# An antibody Fv against the sulfur reduction protein DsrE

The binder covers a mixed surface of helices, strands and loops on DsrE, a sulfur reduction protein from Pseudomonadota. A hydrophobic patch lies there alongside charged side chains and exposed backbone.

Target sequence: MRLCLLINPTDHWQHAVKYAHQLAMATEDKHQLIGVFFYGTAANIITDSQEQSKWQSLAKTPLYICRTMMDDFKLSDESLEQAFTVIGMAPWIGLMEQADRIVEII

Starting Fv: VH: QVQLVQSGAEVKKPGSSVKVSCKASGGSFRNSGTSWVRQAPGQGLEWMGGIIPIFGSTNYAQKFQGRVTITADESTSTAYMELSSLRSEDTAVYYCARTREGQPFQGFPYWGRGTLVTVSS VL: DIQMTQSPSTLSASVGDRVTITCRASEGIYSQLAWYQQKPGKAPKLLIYKASKLQSGVPSRFSGSRSGTEFTLTISSLQPDDFATYYCQQSVDYPFTFGGGTKVEIK

All structures and effects on binding described here are computed, not measured. Binder residues carry H: or L: for the heavy or light chain, unprefixed residues belong to the target, and numbering is sequential along each chain. Each candidate is compared with the parent sequence, the best design up to that point.

## L:V92E

L:Val92, in CDR-L3, rests against Arg67, Val86 and Ile87 and makes a backbone hydrogen bond with Gly88. Is this candidate a weaker or stronger partner for the target?

Prediction: Much weaker, it appears. No reliable pose emerges, plausibly because burying a carboxylate against hydrophobic side chains is costly.

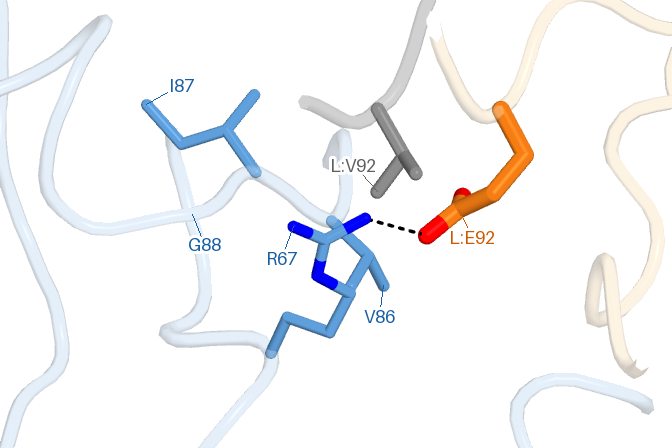
L:V92E beside Arg67, Val86, Ile87 and Gly88, with the old side chain gray, the new one orange and target residues blue. The close-ups each come from a single predicted structure, whose polar contacts are dashed; the description keeps to bonds found in a majority of the models.

## L:D93E

L:Asp93, also in CDR-L3, forms a salt bridge with Arg67. Should this candidate be considered a downgrade?

Prediction: No, an upgrade, and it becomes the parent sequence. The glutamate only grazes Arg67 and the Gly88–Pro91 stretch, while L:Lys50 loses its hydrogen bond to Thr85. These contacts do not explain the gain.

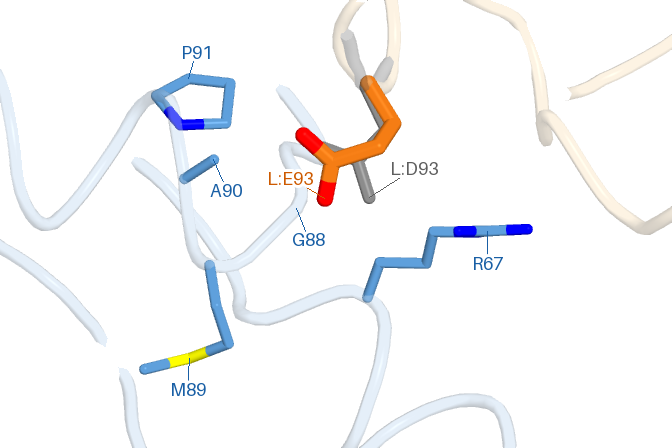
L:D93E with Arg67 and Gly88–Pro91.

## L:Q32E

L:Gln32, in CDR-L1, brushes Thr85 and Val86. How does this replacement change affinity?

Prediction: It probably lowers it. The glutamate packs against both and hydrogen-bonds to the Val86 backbone. H:Gln106 and L:Tyr49 gain contacts with Gln82, while L:Lys50 loses its bond there. The cost of stripping water from a charged group may outweigh the additions.

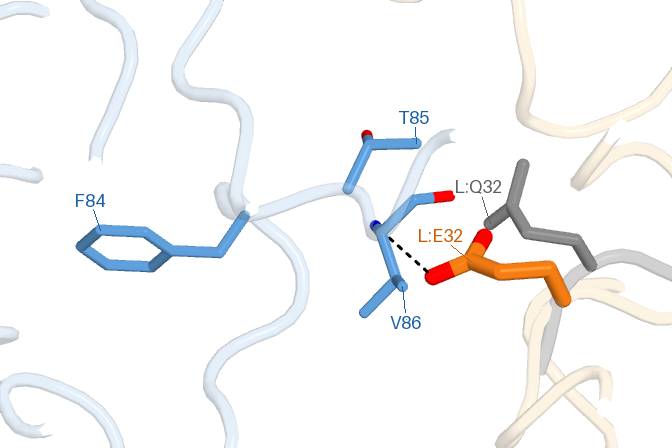
L:Q32E with Phe84, Thr85 and Val86.

## L:E93K

L:Glu93 lightly contacts Arg67 and Gly88–Pro91. Does lysine here improve binding?

Prediction: No, it is a large regression, with no dependable pose. A positive charge near Arg67 probably brings repulsion.

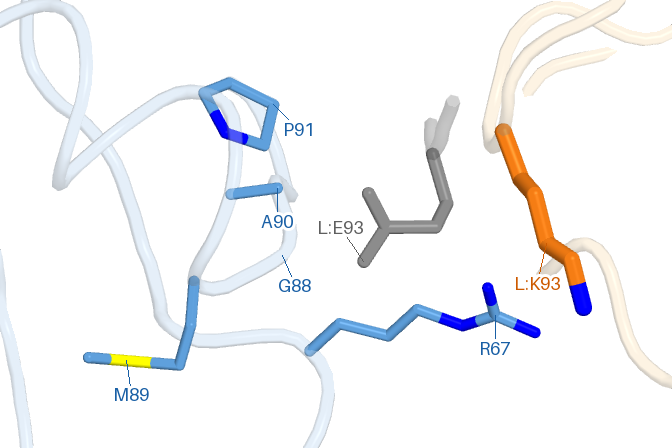
L:E93K with Arg67 and Gly88–Pro91.

## H:G102S

H:Gly102, in CDR-H3, just reaches Pro62. Is the serine candidate a weaker or stronger partner?

Prediction: Apparently neither, so the parent sequence stays. Serine makes the same faint contact and seems too short to add anything.

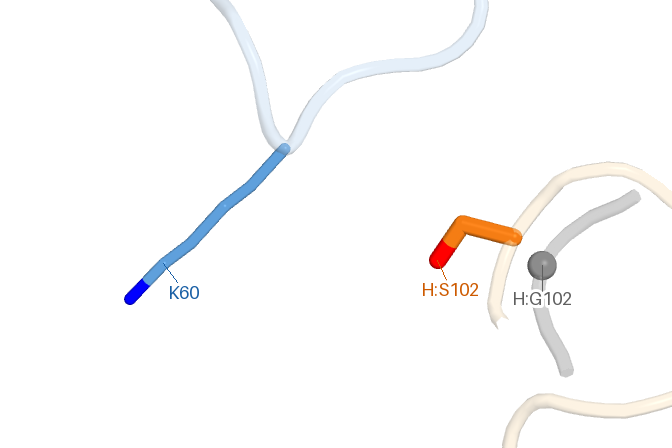
H:G102S near Lys60.

## L:E93F

Here an aromatic ring replaces L:Glu93 at the edge of Arg67 and Gly88–Pro91. Is this a downgrade?

Prediction: Yes, a large one, and the model finds no trustworthy pose. Taken with the lysine result, this suggests that the site needs an acid, beyond merely avoiding positive charge.

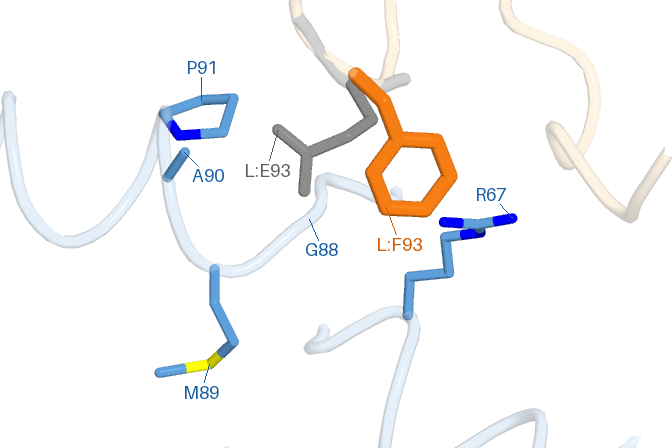
L:E93F laid onto the parent's pose, with Arg67 and Gly88–Pro91.

## L:Y94R

L:Tyr94, in CDR-L3, lies against Ala90 and Pro91. What does arginine do to affinity?

Prediction: It probably lowers it. Arginine keeps the Ala90 contact but loses Pro91, although H:Ser57 gains a hydrogen bond to Glu97. A flat ring likely covers proline better than a flexible, charged chain does.

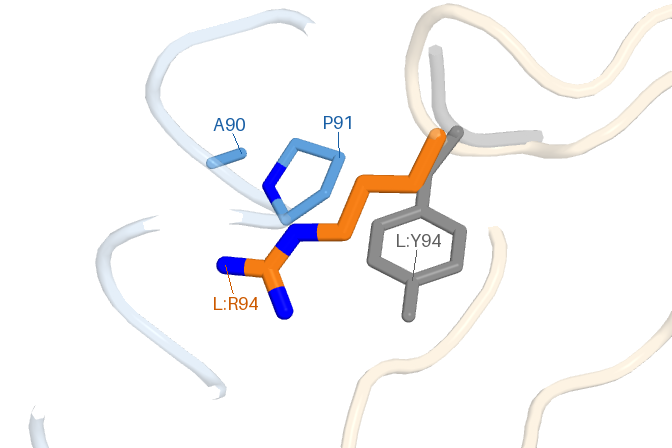
L:Y94R with Ala90 and Pro91.

## L:G28Y

L:Gly28, in CDR-L1, hydrogen-bonds to Arg67 through its backbone. Does this candidate represent an improvement?

Prediction: No, a regression. The bond survives, so the contacts leave the loss unexplained. The loop may depend on glycine's backbone freedom.

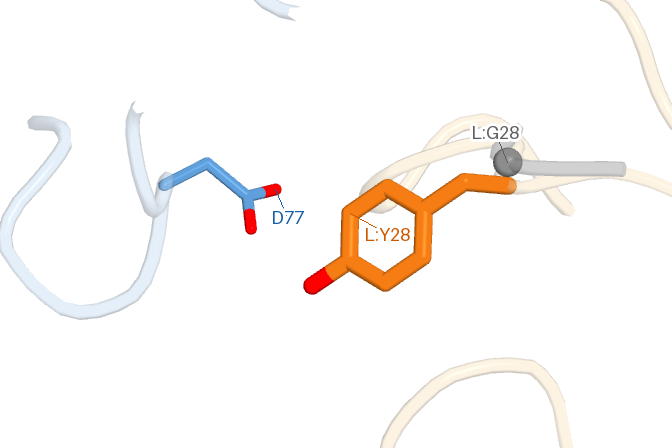
L:G28Y near Asp77.

## H:G102W

This replacement puts the largest side chain at H:Gly102, which only skims Pro62. Is the candidate a weaker or stronger partner?

Prediction: Apparently neither, and it is not kept. Tryptophan settles against the target's Gln32, suggesting that there is room here but little reward for bulk alone.

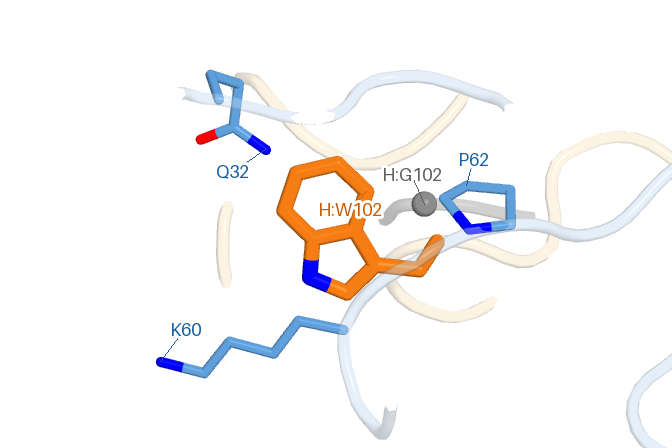
H:G102W with the target's Gln32, Lys60 and Pro62.

## H:P104Y

H:Pro104, in CDR-H3, makes only glancing contact with Tyr64. Should tyrosine count as a downgrade?

Prediction: No, an upgrade, and it is carried forward. Its own contact with Tyr64 remains faint. Elsewhere, H:Ser57 now packs against Gln98 and L:Glu93 against Ala90, while H:Gln106 loses a hydrogen bond to Thr85. The benefit may be indirect, through a change in how the loop sits.

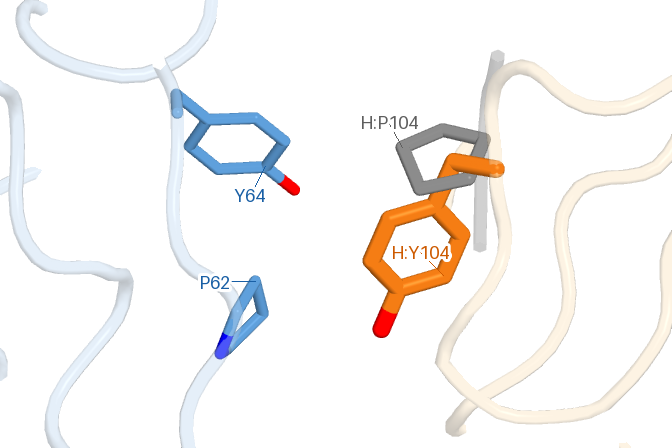
H:P104Y with Pro62 and Tyr64.

## H:Y104W

The new H:Tyr104 brushes Tyr64. How does a larger ring change affinity?

Prediction: It probably lowers it. Tryptophan reaches Leu95 and H:Phe55 gains contact with Arg2, but H:Ile54 leaves the target's Gln32. The extra bulk may unsettle the neighboring CDR-H2.

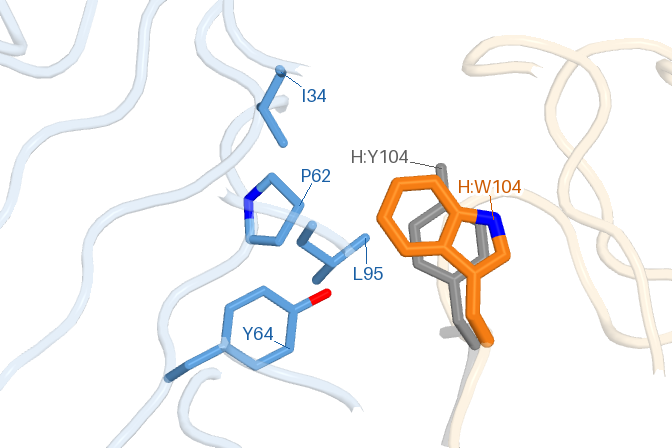
H:Y104W with Ile34, Pro62, Tyr64 and Leu95.

## H:G102R

H:Gly102 still has only its marginal contact with Pro62. Does arginine improve binding?

Prediction: Yes, an improvement, and it joins the parent sequence. Arginine lies along Lys60 and hydrogen-bonds to its backbone. H:Arg30 also bonds to the target's Gln32, H:Ile54 packs against Ile34, and H:Gln106 regains Thr85. A long, flexible donor seems to reach a backbone carbonyl that serine and tryptophan miss, though those two were tested before H:P104Y.

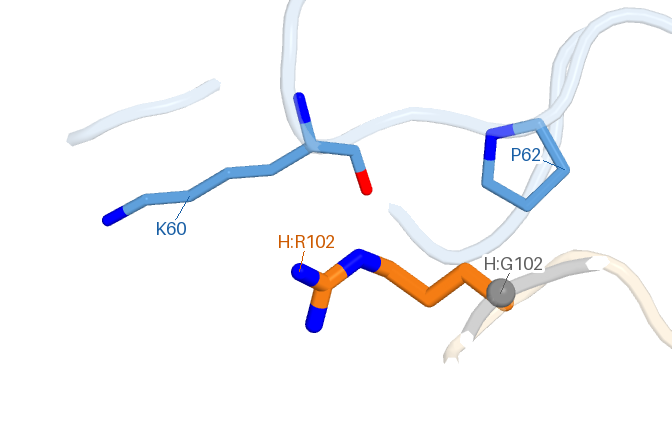
H:G102R with Lys60 and Pro62.

## H:S57D

H:Ser57, in CDR-H2, sits against Gln98. Is the aspartate candidate a weaker or stronger partner?

Prediction: Apparently neither, so serine stays. Aspartate contacts Gly94 instead, which looks like an even trade.

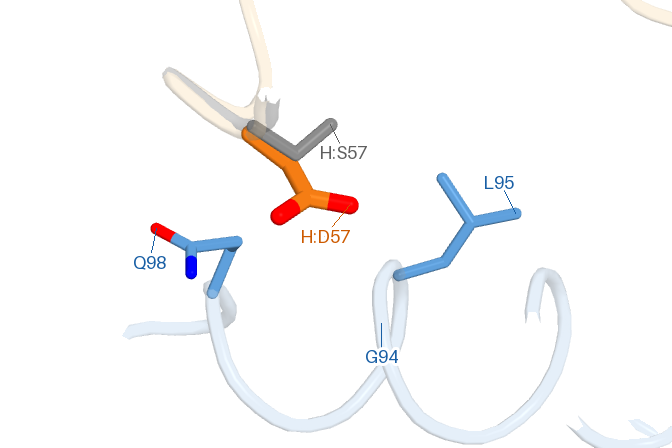
H:S57D with Gly94, Leu95 and Gln98.

## L:E27Y

L:Glu27, in CDR-L1, forms a salt bridge with Arg67. Should this replacement be considered a downgrade?

Prediction: Yes, a downgrade. Tyrosine packs against Arg67, but that contact probably cannot make up for the lost charge pair.

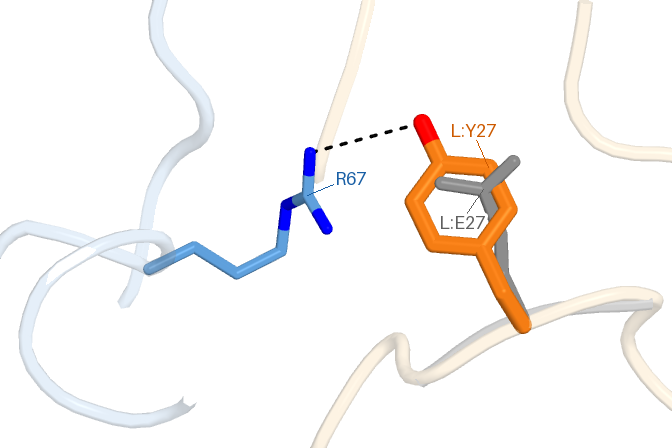
L:E27Y with Arg67.

## L:V92W

L:Val92 still nestles among Arg67, Val86 and Ile87, its backbone bonded to Gly88. How does tryptophan change affinity?

Prediction: It probably lowers it sharply, and no reliable pose remains. Together with the glutamate result, this suggests a tight site that accepts neither charge nor bulk.

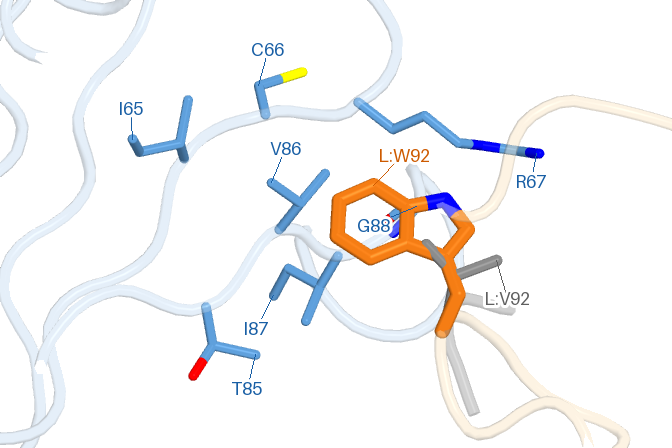
L:V92W laid onto the parent's pose, with Ile65–Arg67 and Thr85–Gly88.

## The resulting design

The best design combines L:D93E/H:P104Y/H:G102R. It is predicted to bind far better than the starting Fv, with a confidently modelled interface.

Final Fv: VH: QVQLVQSGAEVKKPGSSVKVSCKASGGSFRNSGTSWVRQAPGQGLEWMGGIIPIFGSTNYAQKFQGRVTITADESTSTAYMELSSLRSEDTAVYYCARTRERQYFQGFPYWGRGTLVTVSS VL: DIQMTQSPSTLSASVGDRVTITCRASEGIYSQLAWYQQKPGKAPKLLIYKASKLQSGVPSRFSGSRSGTEFTLTISSLQPDDFATYYCQQSVEYPFTFGGGTKVEIK

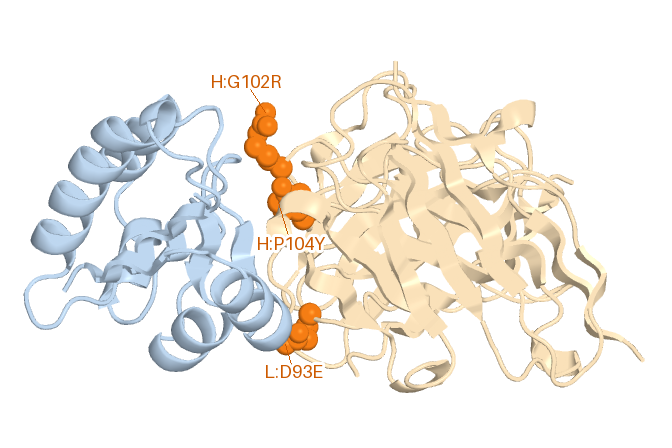
The final complex, with the target pale blue, the binder pale orange and the side chains that differ from the start as orange spheres.

## What this target wants

The predictions favor acidic side chains around Arg67. In the final model, both L:Glu27 and L:Glu93 form salt bridges with it, and L:Glu93 also hydrogen-bonds to the backbone of Met89 and Ala90. Nearby, they favor glycine at L:28, a compact hydrophobic side chain at L:92 and an aromatic ring at L:94 over Pro91.

In CDR-H3, the preferred side chains are arginine at H:102, reaching the Lys60 backbone, and tyrosine at H:104. Serine and aspartate appear interchangeable at H:57.

Other positions carry the modelled interface but were never varied. H:Phe105 and H:Phe55 cover the hydrophobic patch around Leu95. L:Tyr30 packs against Arg67, Met70 and Val86 and bonds to Asp71, while L:Ser31 and L:Arg66 engage Asp77.

The predictions argue against charge or bulk at L:92, losing the acid at L:27 or L:93, glutamate at L:32, arginine at L:94 and tryptophan at H:104. Extra contacts alone are a poor guide, since several candidates gain them without any predicted gain in binding.